# Refining a nanobody against glutamine synthetase

Target, type-1 glutamine synthetase 1 (glnA1) of Dictyostelium discoideum: PRNSLQRAIDRLKNKFGISLKGSFEEEFYLIKKGDNNNSSVASLLNSIEKLDHGTFANYHSLDCYGDILEKITNALEEQGLPIEQLLSESGSGQFEITIDYTDIMEACDRHIIVRQTINSIASYNGYIATFIPKPFDGLVGSGCHAHLSLWDTNDSNLTPDANGECGLSLVNQFFIGGLLKHSKSLTALFNTTPNSYKRLKPFYWSGCNVSWGLDNKESFIRIPSSPFSATDGCSNFEIKTIDHTSNPYLAMAGIIHAGFDGIENSIAPPPPTSLFDQSVLNNQLIPSNFEDAIQSLKENHYLCENIGNDISNAFIHVKLAENKILKELSDDDQILKLLELF

Starting binder, a 123-residue nanobody: QLQLVESGGGLVQAGGSLRLSCTASGFTYMMGWFRQGPGKEREFVASISWSGKSTYYADSVKGRFTISRDNAKNTLYLQMNSLKSEDTAVYYCAASIVYTGSHLWSEGKYDYWGKGTRVTVSS

Folding the sequences together gives this model.
């Protein structure tokens, strides 16, 4: 899979002189290990509730997590992983760490190290860190959002254009057009478990609408604005649906080949949408289950061939077998099984 | 709601020293100092991470100012030495309850601001 990503990177660079930079938003829950057994989802949820005394605005709840979060951030910085942002979700025991953006291969390598570090530090300090997409029905899901930008051979950011739609250059709009064209197939690479699809619901800000737009949290592609967007354009775009069940190298290879298709064929994205304009565009959704997503990937000969037919076939067969096994388990047993993996 | 209260400003002779303090009413991950001189835009002065291990300074103050923090007291400090007339400004404490990483010099990374303390350096 890492070699497949390298071929995708080389293909984009050789044809268009474009390279991709990015970072991942690593969302996870911290669960305190108790003297209780942690053998049920209810006991896990109770452990979160005891540590978290309130809503997002309750700064005393953040004091409960401050020590473990400091240890995590110190460990990442000591490994040379410059943390751009760490924040907490309101009232939930959920946190997000974002590493500074870098060349996309290194960003994928860093993603692996960030997860390993968070897991190791949490375990050593009496916590379980979990990256399961939807571990608790009543709580917010965990994504692995990718922030991406296109760069030229002179290391200049090609993504922004203050005069472009949503503050984006035309080449970046074509890249997004390709991403939206392939979005249903890409979902199979991004969201590889039955649990993933419990997170991917309309109005959950998971990005399951096949659309794009400025600050639109319901869109597959969100364009983050900044105070400087009106003068400088928007510096990056965000893919919202990716979760931690994905192989980052395969997911990113798919993204690059999809974006390549958009640029090569000048595929304009549809008009952008806003959060409040959802009814006007009759939004298509990404697949609502893995079987439909994987079928879309199977039929997408362009992506499968460019990723590598052997790699794509192996991925499809392994993930279908894994999904069959997971689906035989109760919802709670799926969570407990997934806790060993994510 | 998190509140930041600066203190320690005042009048000082050029070449002198002054120590600013900022007390936070609660937990903060990142803290920094900004300043606004007469007729000028607000500019970055210094910032410090939660652990205190990472510090960053504007070129204009590097070597003369030292930022530090005492997490047990929720207090941020700025030791200002070798003061110059151009250091005359209102100094603002800024904080974020999230770790903002390597872009600590940007105002947009800080969600909470004090009302400021005035420093006047006479020649």
């Amino acid at each position: 899979p890492r070699n497949s990503l390298q071929r995708a990177i080389d293909r984009l660079k050789n044809k268009f002189g474009i390279s991709l930079k990015g970072s991942f938003e690593e969302e996870f829950y911290l669960i305190k290990k108790g003297d209780n057994n942690n053998s049920s989802v209810a006991s896990l949820l109770n452990s979160i509730e005891k540590l978290d005394h309130g809503t997002f605005a309750n700064y005393h709840s953040l004091d409960c997590y401050g020590d473990i979060l400091e240890k995590i951030t110190n460990a990442l910085e000591e490994q040379g992983l410059p943390i751009e942002q760490l924040l907490s979700e309101s009232g939930s025991g959920q946190f997000e760490i974002t590493i500074d953006y870098t060349d996309i291969m290194e960003a994928c390598d860093r993603h692996i190290i960030v997860r390993q570090t968070i897991n190791s530090i949490a375990s050593y300090n009496g916590y379980i860190a979990t990256f399961i997409p939807k571990p608790f029905d009543g709580l917010v899901g965990s994504g692995c959002h990718a922030h991406l930008s296109l760069w030229d051979t002179n290391d200049s950011n090609l993504t922004p254009d203050a005069n472009g739609e949503c503050g984006l250059s035309l080449v970046n709009q074509f890249f997004i057009g390709g991403l939206l064209k392939h979005s249903k197939s890409l979902t199979a690479l991004f969201n590889t478990t039955p649990n993933s699809y419990k997170r991917l619901k309309p109005f959950y800000w998971s990005g399951c609408n096949v659309s794009w737009g400025l600050d639109n949290k319901e869109s597959f592609i969100r364009i983050p604005s900044s105070p400087f967007s009106a003068t400088d354009g928007c510096s990056n775009f965000e893919i919202k649906t990716i979760d931690h069940t994905s192989n980052p190298y395969l997911a990113m290879a798919g993204i690059i080949h999809a974006g390549f298709d958009g640029i090569e064929n000048s595929i304009a994205p549809p008009p952008p949408t806003s959060l409040f304009d959802q009814s006007v565009l009759n939004n298509q959704l990404i697949p609502s289950n893995f079987e439909d997503a994987i079928q879309s990937l199977k039929e997408n000969h362009y992506l499968c061939e460019n990723i590598g037919n052997d790699i794509s076939n192996a991925f499809i067969h392994v993930k279908l077998a894994e999904n069959k096994i997971l689906k035989e388990l109760s919802d709670d047993d799926q969570i407990l099984k997934l806790l060993e993996l994510f | 709601q998190l509140q930041l209260v600066e203190s320690g400003g005042g009048l000082v002779q050029a070449g002198g020293s002054l120590r600013l303090s900022c007390t936070a009413s609660g937990f903060t991950y990142m803290m920094g100092w900004f300043r606004q001189g007469p007729g000028k835009e607000r500019e970055f002065v210094a910032s410090i991470s939660w652990s205190g291990k990472s510090t960053y300074y504007a070129d204009s103050v590097k070597g003369r100012f030292t930022i530090s923090r005492d997490n047990a007291k929720n207090t941020l400090y700025l030791q200002m030495n070798s003061l110059k007339s151009e250091d005359t400004a209102v100094y603002y404490c800024a904080a974020s309850i999230v770790y903002t990483g390597s872009h600590l010099w940007s105002e947009g990374k800080y969600d909470y601001w004090g009302k400021g303390t005035r420093v006047t350096v006479s020649s």

The site combines a helical stretch of the target, from Tyr59 to Glu77, with a strand from Glu84 to Leu87 and the loop residues Asn58 and Ile83. All structures and binding outcomes here are computed predictions, not measurements. Numbering runs sequentially along each chain, without an antibody scheme. Each round mutates the parent, the best nanobody so far, and residues belong to the nanobody unless assigned to the target.

1. M30T, W50R and K53G alter the starting design, which has no reliable placement on the target and hence no assignable contacts. Given these mutations, the variant is expected to bind as poorly as the parent. It too lacks a credible binding mode, and the starting design stays.

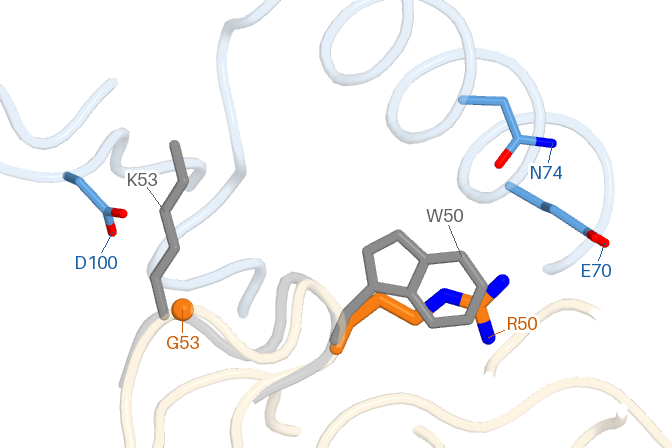
W50R and K53G near target Glu70, Asn74 and Asp100, with the old binder overlaid on the new pose, old side chains gray, new ones orange and target residues blue. Only one of the repeated predictions is pictured each time, with dashes for its possible hydrogen bonds; some don't hold up in repeat predictions, and the text doesn't count them.

2. Y29W, S51K and T100Y enlarge three side chains that have no defined partners. Predicted binding after these mutations is stronger, and the variant becomes the parent. Trp29 rests against target Leu69 and Leu86, Lys51 against target Glu70, and Tyr100 against target Gln85. The broad indole plausibly anchors the nanobody on hydrophobic surface between helix and strand, although no mutation can be credited alone.

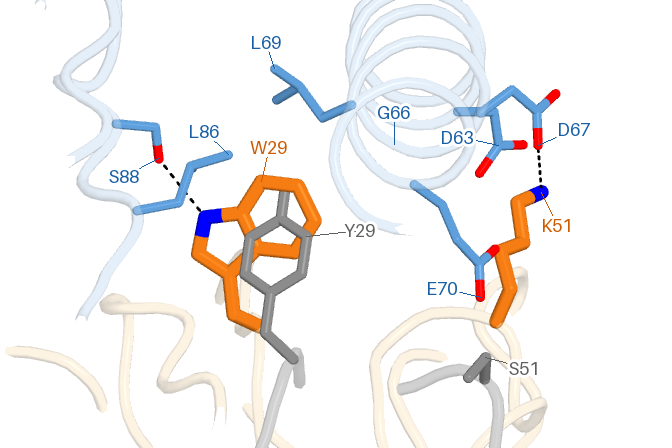
Y29W and S51K amid target residues including Leu69, Glu70 and Leu86.

3. K51R replaces the lysine beside target Glu70. Y99L replaces a tyrosine that hydrogen-bonds to target Glu77, touches target Ile83 and Leu86, and pairs its backbone with the latter's. Introduce both and what you get is a predicted decline in binding, so the parent stays. The variant has no dependable placement. Leucine lacks the tyrosine's ring and hydroxyl, a likely cause, though Arg51 may contribute.

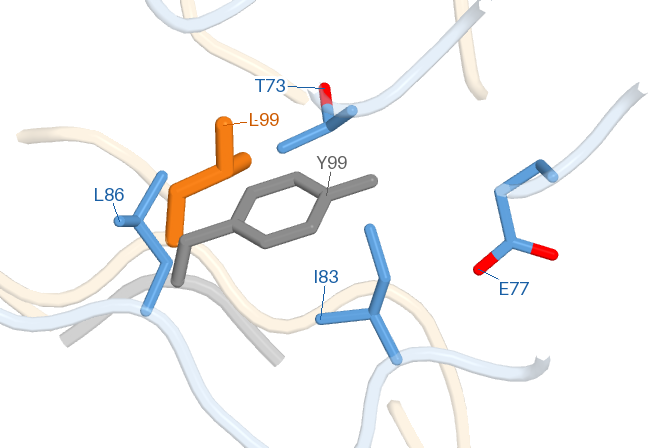
Y99L with target Thr73, Glu77, Ile83 and Leu86.

4. K53G and S54Y change two neighbors with no persistent target contact. Given this pair, the variant is expected to fall short of the parent in binding, and it is dropped. Its position on the target becomes uncertain, which the old contacts do not explain.

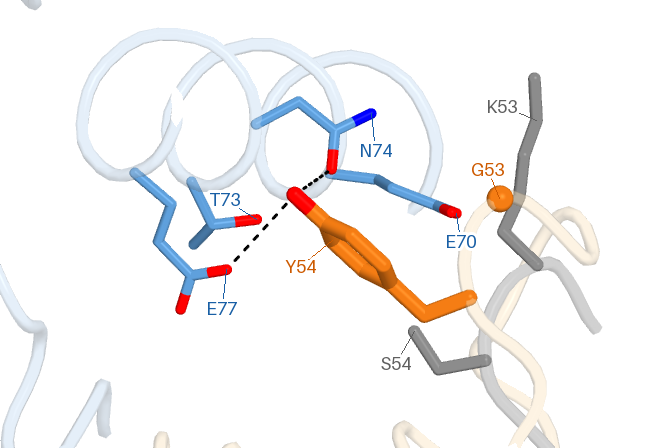
S54Y and K53G with target Glu70, Thr73, Asn74 and Glu77.

5. W50R replaces a tryptophan lying against target Gly66, while K53G and K109D remove lysines without regular partners. Modeled binding after these mutations is far stronger, and all three are kept. Arg50 forms a salt bridge with target Glu70, and the Phe27 backbone gains a hydrogen bond to target Tyr59. Charge pairing with the acidic helix is a plausible reason, though it is not isolated. W50R and K53G bring no benefit in round 1, so any advantage seems to depend on the surrounding sequence.

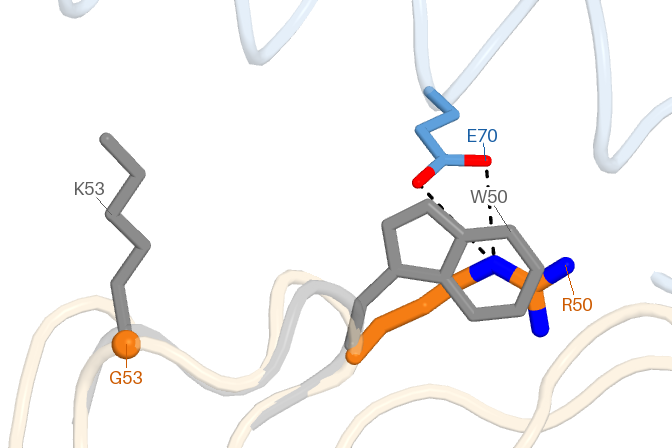
W50R and K53G near target Glu70, with the old binder overlaid on the new pose.

6. F27Q removes a ring that covers target Leu62 and Gly66, at a position whose backbone hydrogen-bonds to target Tyr59 and Asp63. G101L replaces a glycine paired with the backbone of target Ile83 and Glu84. Introduce them and the prediction is a large decline in binding, so neither is kept. No convincing complex remains. Glutamine may suit the nonpolar patch poorly, leucine may obstruct the backbone pairing, or both.

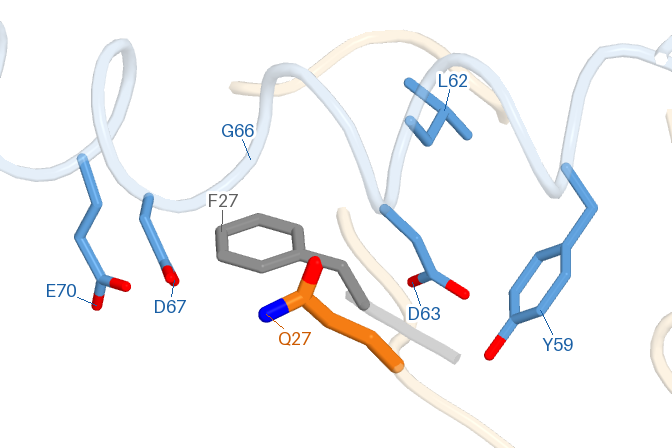
F27Q amid target residues including Tyr59, Leu62, Asp63 and Gly66.

7. W29F shrinks the ring now touching target Leu62, Leu69 and Glu70. M30T changes a residue without a steady partner, and K51S removes a lysine now hydrogen-bonded to target Asn74. Given these mutations, the variant is expected to bind far more weakly than the parent, which stays. The nanobody cannot be placed reliably. Phenylalanine may be too small to fill the indole's space, but this round alone cannot separate the three changes.

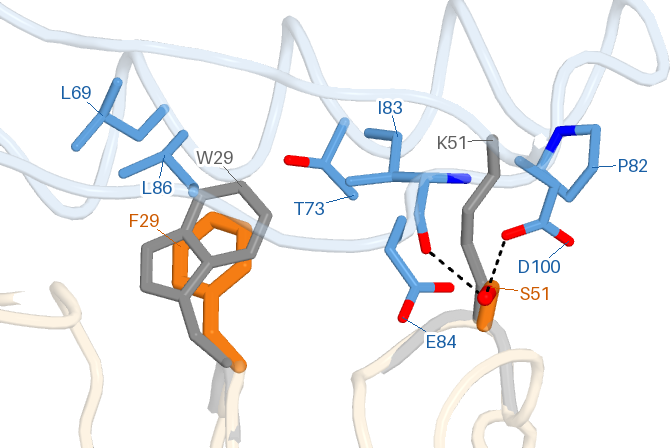
W29F and K51S near target residues including Leu69, Thr73 and Leu86, with the old binder overlaid on the new pose.

8. F27A and W29H replace both aromatics beside target Leu62, the first also touching target Gly66 and the second target Leu69 and Glu70. Computed binding after this pair is far weaker, and the parent is retained. There is no trustworthy binding mode, probably because alanine and the smaller, more polar histidine ring give up too much hydrophobic surface.

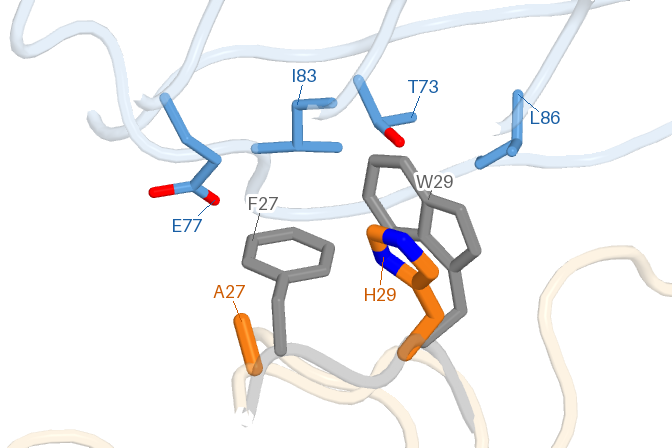
F27A and W29H near target Thr73, Glu77, Ile83 and Leu86, with the old binder overlaid on the new pose.

9. M30T and S102R alter residues without lasting contacts, K51S removes the partner of target Asn74, and I97M replaces a side chain against target Tyr59 and Leu62. Introduce all four and you get a predicted improvement in binding, and a new parent. Met97 touches only target Leu62, the other three have no steady partners, and Phe27 loses its bond to target Tyr59. These contacts do not explain the gain. However, tolerance of M30T and K51S here points to W29F as the likely liability in round 7.

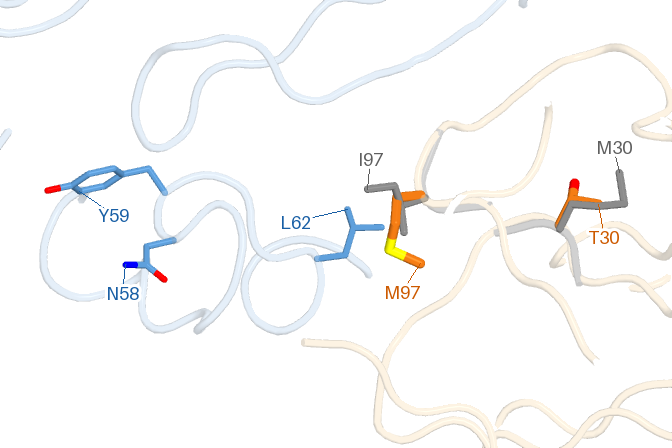
I97M and M30T with target Asn58, Tyr59 and Leu62.

10. F27Y adds a hydroxyl to the ring on target Leu62 and Gly66, while M97I reverts another neighbor of that leucine. Given both, the variant is expected to fall slightly short of the parent in binding, and it is set aside. Tyr27 keeps the packing and hydrogen-bonds to target Glu70 and the target Gly66 backbone, while its own backbone bonds to target Tyr59 and Asp63. Ile97 regains target Tyr59. The added bonds may not repay the cost of stripping water from the hydroxyl.

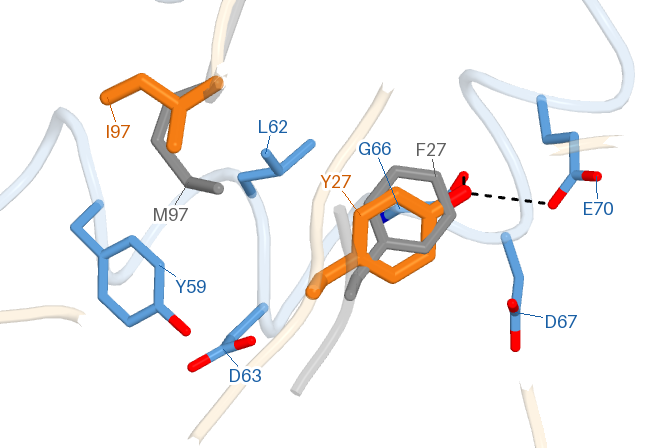
F27Y and M97I amid target residues including Tyr59, Leu62, Gly66 and Glu70.

11. M97I again replaces the methionine on target Leu62, now with S54Y, H103R and W105Y at positions lacking stable contacts. Predicted binding after these mutations is stronger, and all four are carried forward. Ile97 meets target Tyr59 and Leu62, while the other three remain unengaged. Phe27 recovers its backbone bond to target Tyr59, and Gly101 loses its bond to target Ile83. Branched isoleucine may fit this patch better, which would implicate Tyr27 in round 10, but indirect effects of the other mutations remain possible.

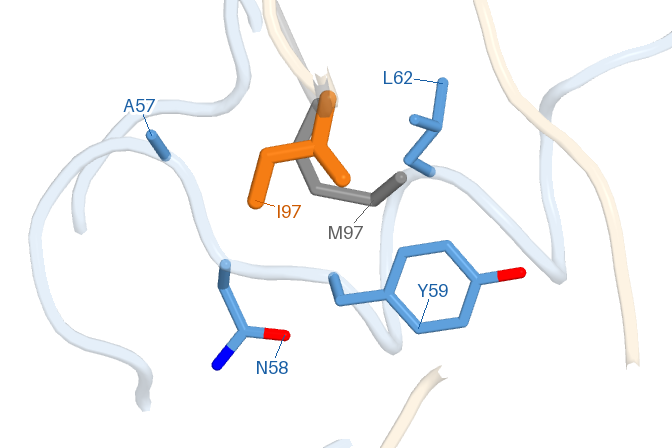
M97I with target Ala57, Asn58, Tyr59 and Leu62.

12. R103H and Y105T change two residues that do not consistently reach the target. Introduce them and the result is a slight decline in modeled binding, so the parent stays. Neither replacement gains a partner, and Gly101 recovers its backbone bond to target Ile83. The contacts leave this small loss unexplained.

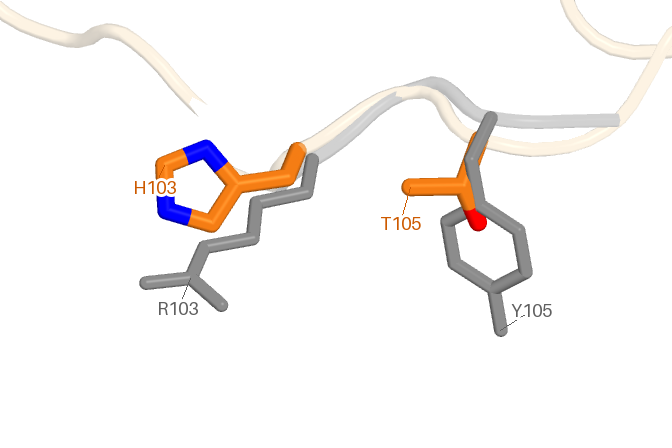
R103H and Y105T, with no target residue close enough to draw.

13. T30I and R103H also alter positions without steady target contact. Given these mutations, the variant is expected to bind more weakly than the parent, and it is discarded. Neither new residue engages the target, although Ile97 now reaches target Asn58 and Gly101 again bonds to target Ile83. Any penalty is presumably indirect, since the added contacts do not account for it.

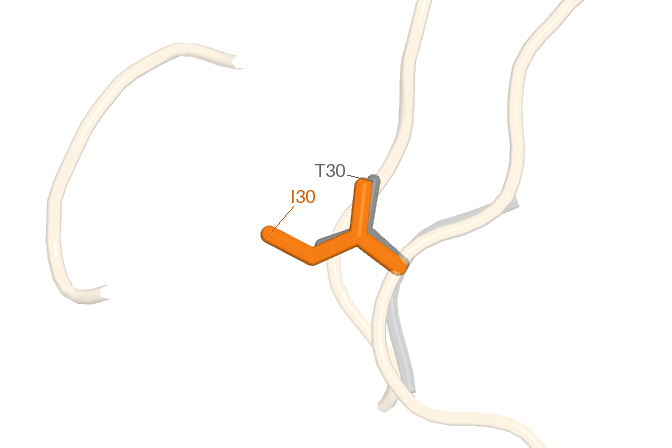
T30I, with no target residue close enough to draw.

14. Y54S, R103H and Y105T shorten three side chains that lack regular partners. Computed binding after these mutations is about the same, and the parent stays. The replacements make no lasting contacts, and the bond between Gly101 and target Ile83 returns. This variant retains only Ile97 from the mutations of round 11, which supports, without proving, a role for isoleucine in that gain.

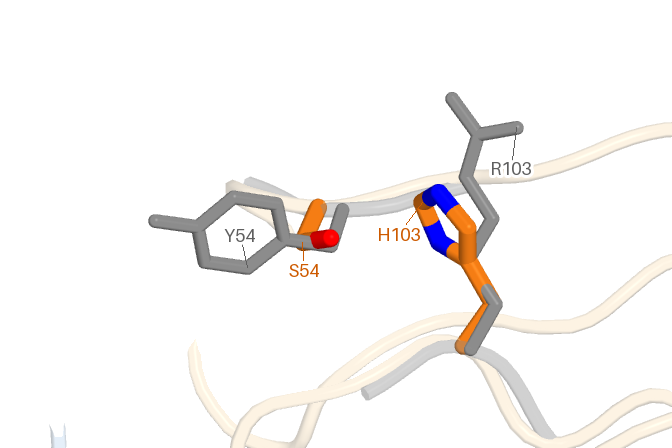
Y54S and R103H, with no target residue close enough to draw.

The best design comes from round 11. It is predicted to bind far better than the start, with a confidently modeled interface, and carries Y29W, M30T, W50R, K53G, S54Y, T100Y, S102R, H103R, W105Y and K109D.

Final sequence: QLQLVESGGGLVQAGGSLRLSCTASGFTWTMGWFRQGPGKEREFVASISRSGGYTYYADSVKGRFTISRDNAKNTLYLQMNSLKSEDTAVYYCAASIVYYGRRLYSEGDYDYWGKGTRVTVSS

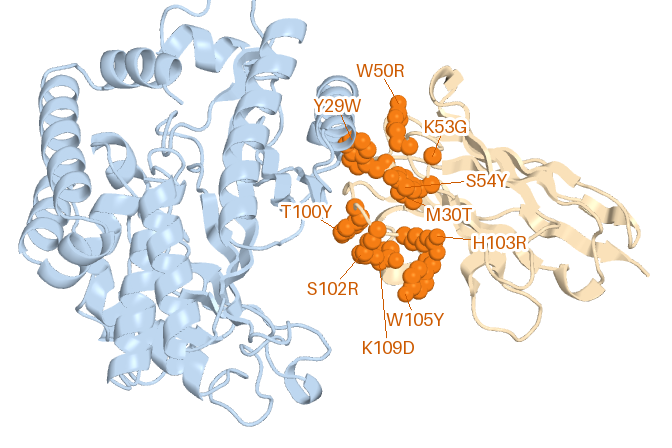
The final complex, with the target pale blue, the binder pale orange and side chains that differ from the start as orange spheres.

Along the target helix, the predictions favor hydrophobic bulk with a complementary charge beside it. Phe27 and Trp29 cover target Leu62, Gly66 and Leu69, while Arg50 pairs with target Glu70. The aliphatic Ile97 joins Leu2 and Tyr112 around target Tyr59.

Along the target strand, the favored designs combine packing with backbone pairing. Val98 meets target Leu87, and Tyr100 meets target Gln85. Tyr99 offers a ring to target Thr73, Ile83 and Leu86 and a hydrogen bond to target Glu77. The backbones of Tyr99 and the compact Gly101 pair with target Leu86 and Glu84, respectively.

The predictions disfavor variants with smaller or more polar residues at binder positions 27 and 29, or leucine at 99 or 101, although each such change is tested alongside others. They also caution against pursuing extra hydrogen bonds for their own sake, since several variants gain them with no improvement in predicted binding.